A leucine projecting from a loop is the landmark of this site on the Hedgehog/Intein (Hint) domain-containing protein from Paracoccaceae. Nearby, tyrosines and valines offer further hydrophobic surface, bordered by arginines. The starting design, a 68-residue minibinder, meets the site with its first and third helices. All structures and outcomes here are computed, so they are plausible predictions that no experiment has checked.

Target sequence: MTRSIHDSLLTRNTTCSSSIGATTLPIGTIIYTLDGALPVEYLSPGDRIVTRAGVKKLRGVLTNRSGFQLSFDRPEVFYADGAEIRAI

Starting binder sequence: MSKIKKVLKFLEFLLKRIKKMSKSKKIQDEADKVLDLVKDIEKTDGDKDELEEAFDEYGDVREEAEKQ

Backbone model:
């Protein structure tokens, strides 16, 4: 249906936001949670994740052939292998 | 389970840097509250629910400051 066609170009500024969680994390990526530093494949919805804005509950985990994408109720910056990662 | 210490050390490091780098006294004060709880939990393997609440409060203060 109608969408922003000009945004469908190669790297258009909305490409990151149109994906379901932005960054794909490989299996074994370490995420800081209140239950410990856990590999991303161990996470489940409802887990308490350390983010830049506080501890937030994980809404969901999308698994695909490239890895894992974390989703939250709103954009959050979390920590994977010690680096700040944006989830959108 | 044994990996919670890594998370606590990371939080301690992050909060100390935030205190040094932030110009906002509100953010510095909230970071101090969370840092104190992190140190307590390291000693006692204790109350993660309090840490969660304090860190959420810190996050709210930070978000308000960043809106300005």
């Amino acid at each position: 249906m109608t969408r922003s066609i000009h945004d469908s170009l190669l790297t258009r500024n909305t490409t990151c936001s149109s994906s379901i969680g932005a960054t794909t994390l490989p299996i074994g990526t370490i995420i800081y949670t209140l239950d410990g530093a856990l590999p991303v494949e161990y996470l489940s919805p409802g887990d308490r994740i350390v983010t830049r804005a506080g501890v937030k509950k994980l809404r969901g985990v999308l698994t695909n052939r490239s890895g894992f994408q974390l989703s939250f109720d709103r954009p959050e910056v979390f920590y994977a292998d010690g680096a700040e990662i944006r989830a959108i | 389970m044994s990996k919670i210490k890594k998370v606590l050390k990371f939080l301690e490091f992050l909060l100390k840097r935030i205190k040094k780098m932030s110009k906002s006294k509100k953010i510095q004060d909230e970071a101090d509250k969370v840092l104190d709880l992190v140190k307590d939990i390291e000693k006692t393997d204790g109350d993660k629910d309090e840490l969660e609440e304090a860190f959420d409060e810190y996050g709210d203060v930070r978000e308000e400051a960043e809106k300005q």

## Variant 1: Glu52Tyr

The binder substitution Glu52Tyr leaves predicted affinity about the same. In helix 3, Glu52 lies against the target's Leu34, Arg48 and Val55 and forms a salt bridge with Arg48. Tyrosine gives up the arginine but keeps both hydrophobic partners, while small contacts come and go elsewhere. This salt bridge therefore seems dispensable, at least when a large side chain covers the same patch. The starting design remains the current lead.

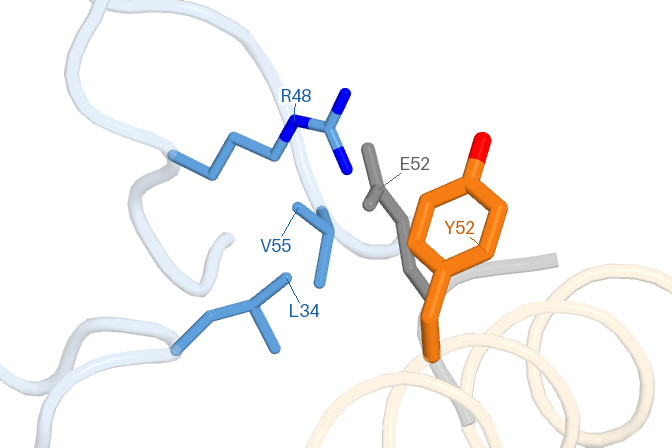
Glu52Tyr beside the target's Leu34, Arg48 and Val55, with the old side chain gray, the new one orange and target residues blue. These views use one predicted model apiece and draw its polar contacts as dashes; only those that persist from model to model count as bonds in the text.

## Variant 2: Glu52Asp

With Glu52Asp, the variant underperforms badly in silico, and no reliable binding pose emerges. Aspartate keeps the charge but is one methylene shorter. Since tyrosine is tolerated, the likely requirement is enough reach and nonpolar surface to cover the target's Leu34 and Val55. Aspartate also favors helices less than glutamate does. The lead is unchanged.

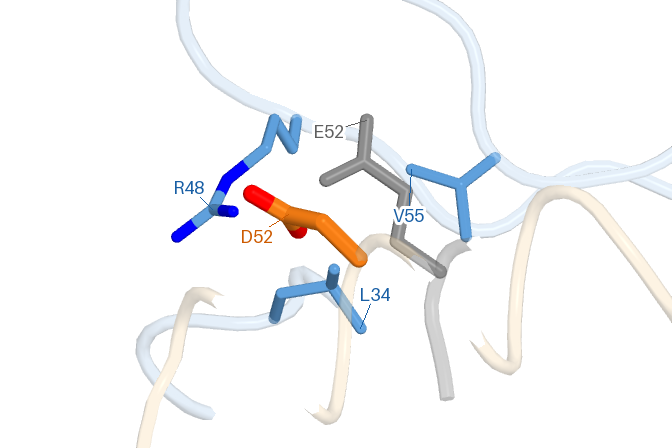
Glu52Asp laid onto the earlier pose, with the target's Leu34, Arg48 and Val55.

## Variant 3: Ile4Val, Val7Gln, Gly59Met

Combining Ile4Val, Val7Gln and Gly59Met makes the modelled interface deteriorate sharply, leaving the binder without a credible placement. In the lead, Ile4 of helix 1 rests on the target's Leu34, and Val7 on its Tyr32, Gly36 and Ala37. Gly59 in helix 3 grazes the target's Ala53 and Gly54. Glutamine may be too polar for its close-fitting spot, or methionine too large, but the effects cannot be separated. All are discarded.

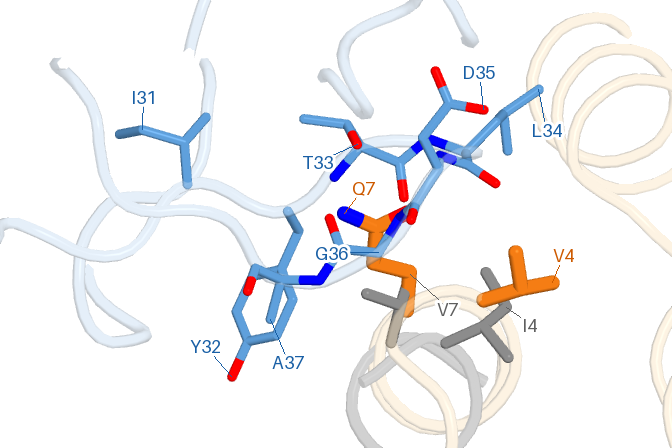
Val7Gln and Ile4Val laid onto the earlier pose, near the target's Tyr32, Leu34, Gly36 and Ala37.

## Variant 4: Glu52Asp, Arg62Glu

Predicted affinity falls steeply with Glu52Asp and Arg62Glu, again with no dependable pose. The binder's Arg62, in helix 3, lies against the target's Arg52 despite their like charges, so reversing its charge looks attractive. However, Glu52Asp is enough to cause such a loss alone. The reversal does not rescue it, and neither substitution is kept.

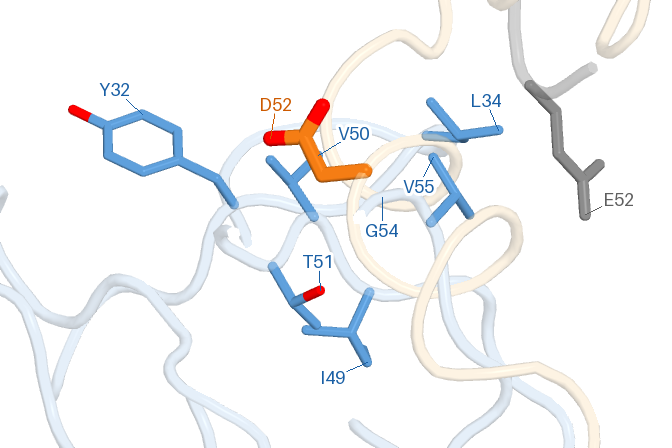
Glu52Asp laid onto the earlier pose, with target residues including Tyr32, Leu34, Val50 and Val55.

## Variant 5: Lys48Thr, Tyr58Phe, Glu66Asp

The variant carrying Lys48Thr, Tyr58Phe and Glu66Asp outperforms the current lead in silico. All three positions belong to helix 3. Tyr58 only skims the target's Arg52, whereas Phe58 settles against it. Asp66 forms a salt bridge with the same arginine, where Glu66 had no lasting contact. Arginine suits this pairing, since it offers a flat group and an aliphatic stem for packing as well as a positive charge.

Thr48 makes less contact with the target's Leu34 than lysine did, but the binder's Leu51 now reaches that leucine. The binder's Val7 and Phe55 lose some packing. Better engagement of the target's Arg52 is a reasonable explanation for the gain, although no single substitution can be credited. This variant becomes the current lead.

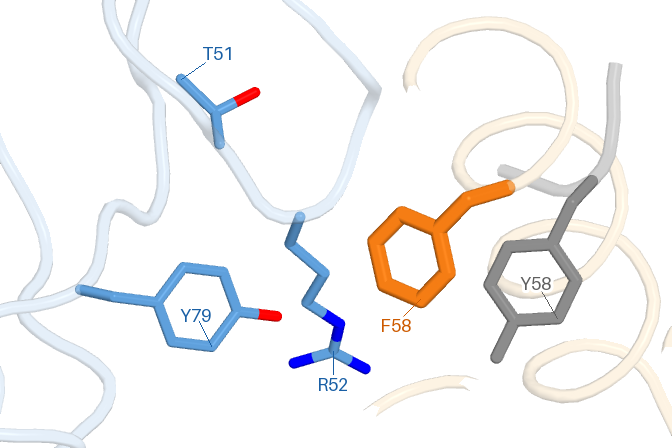
Tyr58Phe, with the old binder laid onto the new pose, beside the target's Thr51, Arg52 and Tyr79.

## Variant 6: Asp66Pro

On introducing Asp66Pro, the modelled interface deteriorates severely. The salt bridge to the target's Arg52 disappears and the binder shifts. Its Phe58 and Arg62 come away from that arginine, and its Leu51 leaves the target's Leu34. Proline has neither a charge nor a backbone amide hydrogen, so it probably both removes an anchor and disturbs the end of helix 3. Asp66 stays.

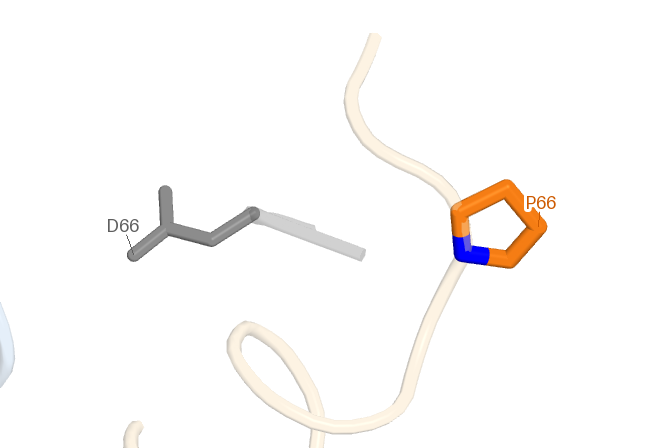
Asp66Pro, with the old binder laid onto the new pose and no target residue close enough to draw.

## Variant 7: Phe58Trp, Arg62Gln

Together, Phe58Trp and Arg62Gln perform on a par with the current lead in silico. The larger ring extends from the target's Arg52 to its Thr51 and Tyr79. Gln62 still lies against that arginine without the like charge, and the binder's Asp49 gains a salt bridge to the target's Arg48. These changes look favorable, and the contacts do not explain why they bring no net gain. The lead is retained.

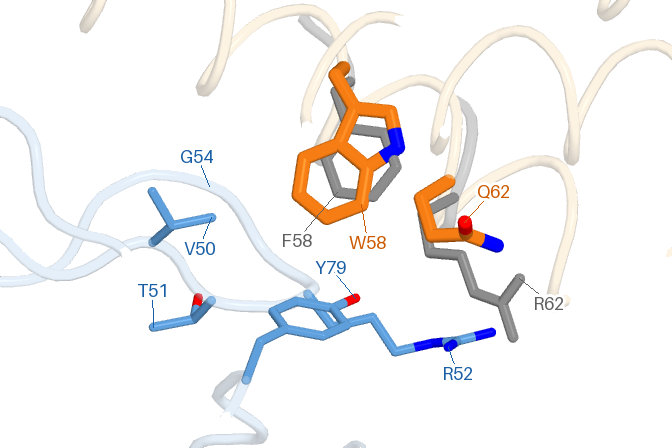
Phe58Trp and Arg62Gln among the target's Val50, Thr51, Arg52, Gly54 and Tyr79.

## Variant 8: Lys3Val, Leu51Lys, Phe58Val

With Lys3Val, Leu51Lys and Phe58Val, predicted affinity falls a long way, and the model finds no convincing complex. In the lead, Lys3 in the binder's N-terminal loop touches the target's Asp35, Leu51 covers its Leu34, and Phe58 lies on its Arg52. The variant removes a positive charge beside an acid, puts one against a leucine, and replaces a ring with a short branch. Any of these could contribute, and none is carried forward.

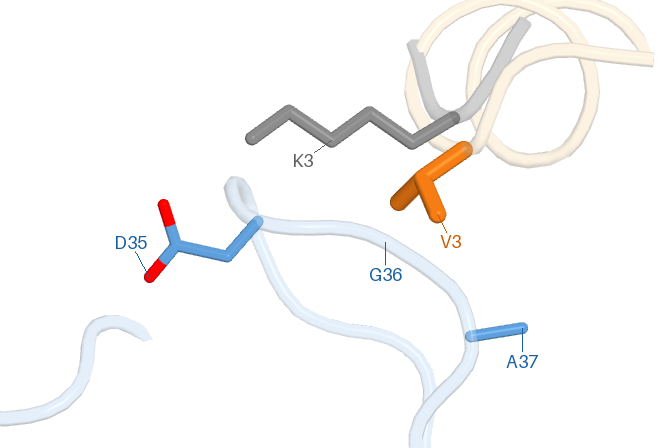
Lys3Val laid onto the earlier pose, near the target's Asp35, Gly36 and Ala37.

## Variant 9: Glu52Asp, Phe55Tyr

The pair Glu52Asp and Phe55Tyr underperforms by a wide margin in silico, with no well-defined pose. In the lead, the binder's Glu52 covers the target's Leu34 and Val55, and its Phe55, one helical turn along, sits on the target's Val50 and Val55. A hydroxyl might fit poorly between valines, but the aspartate could account for the whole loss. The lead stands.

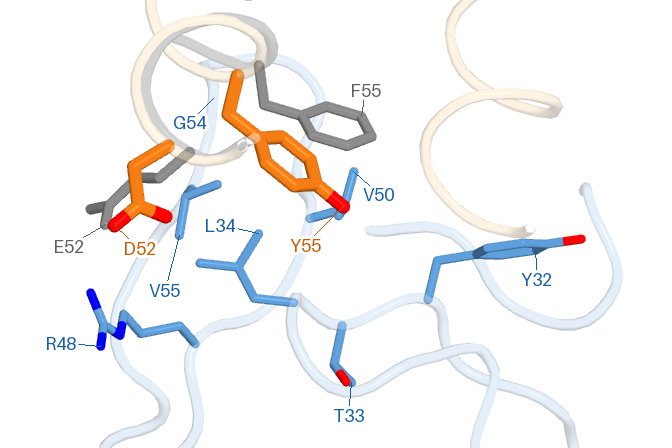
Phe55Tyr and Glu52Asp laid onto the earlier pose, with target residues including Leu34, Arg48, Val50 and Val55.

## Variant 10: Phe10Asp, Glu52His

Substituting Phe10Asp and Glu52His makes the modelled interface deteriorate drastically, and the binder's position becomes uncertain. Phe10 in helix 1 normally meets the target's Tyr32 and Tyr79. Aspartate replaces that aromatic packing with a charge that is costly to bury, which makes it a likely cause. Histidine might also cover the target's Leu34 and Val55 poorly, but it is not tested alone. Both are dropped.

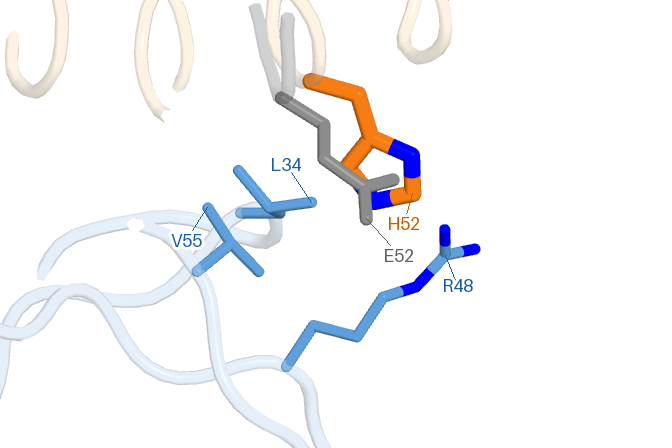
Glu52His laid onto the earlier pose, beside the target's Leu34, Arg48 and Val55.

## Variant 11: Val7Gln, Phe58Gln, Arg62Asp

Val7Gln, Phe58Gln and Arg62Asp together send predicted affinity far down, without a trustworthy pose. The lead's Val7 sits against the target's Gly36, while Phe58 and Arg62 both lie on the target's Arg52. An acid near that arginine apparently cannot offset the loss of nonpolar packing, if it helps at all. Val7Gln has now appeared in two such variants, which makes it suspect without isolating it. The lead is unchanged.

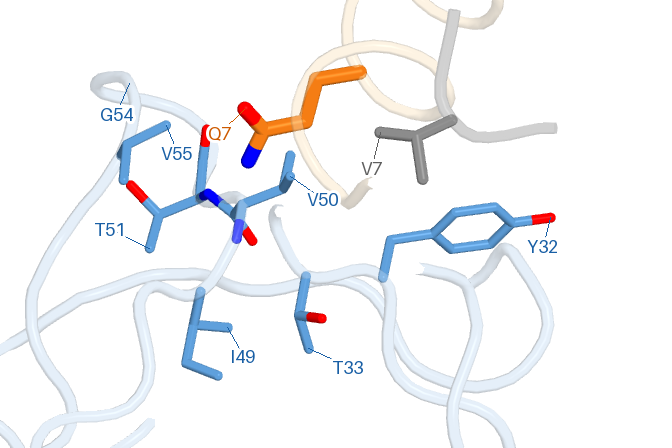
Val7Gln laid onto the earlier pose, with target residues including Tyr32, Thr33, Val50 and Val55.

## Variant 12: Ile4His, Glu30Leu

With Ile4His and Glu30Leu, the modelled interface improves. His4 only brushes the target's Leu34, as Ile4 does in the lead, and position 30 in helix 2 has no persistent target contact with either side chain. The visible gain is that the binder's Thr48 now rests on that leucine. The direct contacts explain little, so the benefit may come indirectly from how the helices sit together. Both substitutions enter the current lead.

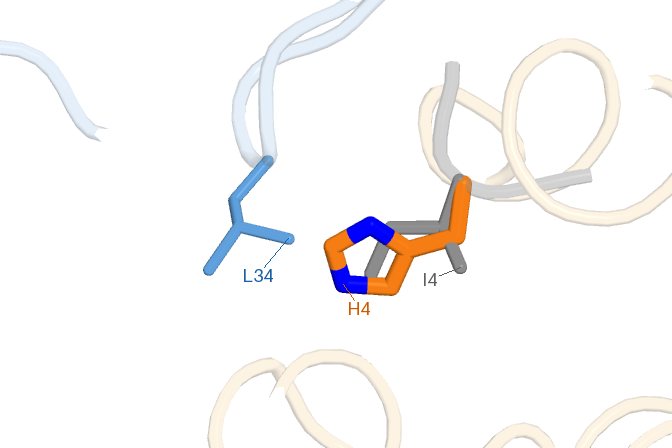
Ile4His beside the target's Leu34.

## Variant 13: Lys3Arg, Asp56Asn, Arg62Gln

The combination of Lys3Arg, Asp56Asn and Arg62Gln underperforms in silico. Arg3 turns a glancing contact into a hydrogen bond with the backbone of the target's Asp35 and packing on its Gly36. In helix 3, Asn56 preserves the hydrogen bond that Asp56 makes to the backbone of the target's Val55. However, Gln62 hardly reaches the target's Arg52, the binder's Phe58 leaves it, and its Leu51 loses the target's Leu34. New contacts along helix 1 apparently do not compensate, and the variant is set aside.

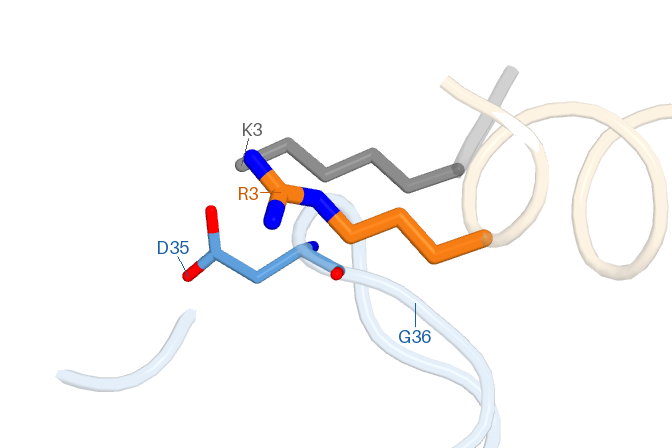
Lys3Arg next to the target's Asp35 and Gly36.

## Variant 14: Arg17Glu, Val61Ala

Predicted affinity falls with Arg17Glu and Val61Ala. Arg17 in helix 1 lightly touches the target's Tyr79 and Glu84, whereas glutamate makes no stable contact and may be repelled by Glu84. Position 61 in helix 3 stays clear of the target either way. The binder's Val7 and Phe55 gain some packing, but Thr48 and Leu51 lose the target's Leu34, and Phe58 loses its Arg52. This suggests a less favorable seating of helix 3, and the lead is kept.

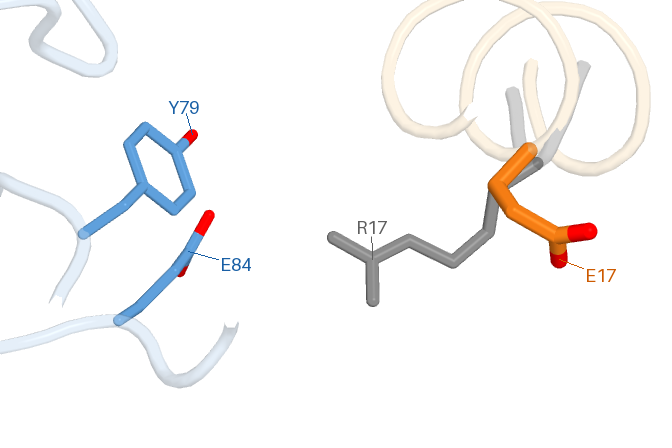
Arg17Glu near the target's Tyr79 and Glu84.

## Variant 15: Met1Ser

Met1Ser makes the modelled interface deteriorate. Neither residue at the binder's N-terminus holds a contact with the target, so there is no direct explanation. The binder's Glu63 gains a salt bridge to the target's Arg74, and its Val7 and Phe55 gain packing. Yet Thr48, Leu51 and Phe58 lose the same contacts as in the previous variant, again linking the target's Leu34 and Arg52 to the outcome. Met1 is retained.

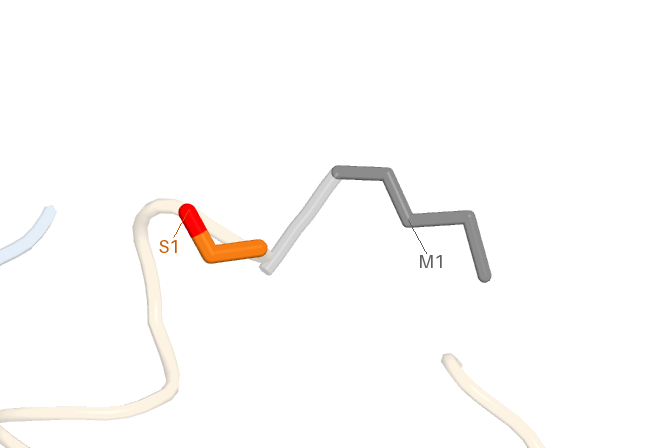
Met1Ser, with the old binder laid onto the new pose and no target residue near enough to show.

## Variant 16: Phe55Val

With Phe55Val, predicted affinity rises markedly. The binder's Phe55 spans the target's Leu34, Val50 and Val55. Valine releases the leucine, keeps both valines and adds the target's Gly54, while the binder's Phe10 gains contact with the target's Gly82. A compact hydrophobic side chain probably lets the helices sit more snugly on a surface where the ring was too bulky. This variant becomes the current lead.

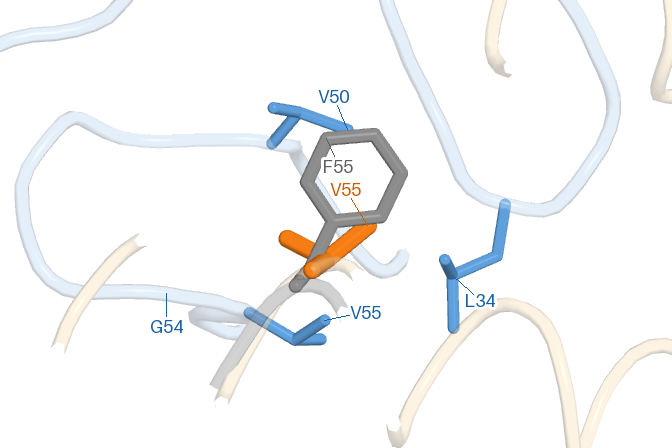
Phe55Val against the target's Leu34, Val50, Gly54 and Val55.

## What the target wants

The best design carries Ile4His, Glu30Leu, Lys48Thr, Phe55Val, Tyr58Phe and Glu66Asp. It far outperforms the starting design in silico, and its interface is predicted with confidence.

Final binder sequence: MSKHKKVLKFLEFLLKRIKKMSKSKKIQDLADKVLDLVKDIEKTDGDTDELEEAVDEFGDVREEADKQ

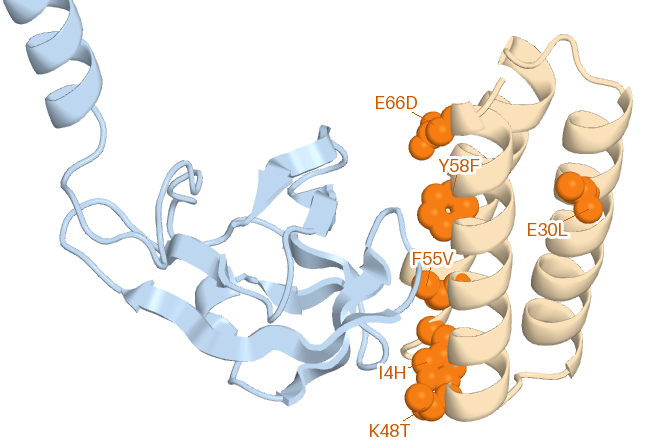
The whole final complex, with the target pale blue, the binder pale orange and the side chains that differ from the start as orange spheres.

The predictions favor a binder whose third helix engages the target's Leu34 and Arg52 at once, with a close hydrophobic fit between them. Binder position 55 does best with a compact valine against the target's Val50, Gly54 and Val55. Thr48 and Leu51 cover the target's Leu34, and binder position 52 needs reach, which glutamate or tyrosine supplies. Position 56 hydrogen-bonds to the backbone of the target's Val55 as either aspartate or asparagine. Around the target's Arg52, the favored arrangement is an aromatic ring at binder position 58 and aspartate at 66, with Arg62 tolerated despite its charge.

On helix 1, the favored design keeps Val7 against the target's Gly36, Phe10 against its Tyr32 and Tyr79, and Leu14 on Tyr79. Lys6 touches the target's Ala37, and the nearby Lys3 pairs with its Asp35.

The clearest things to avoid in the binder are aspartate at 52 and proline at 66. Polar or charged replacements at 7, 10, 51 and 58 also look risky, although they are tested only in combinations. In these models, extra hydrogen bonds or salt bridges at the edges do not make up for lost packing on the target's Leu34 and Arg52.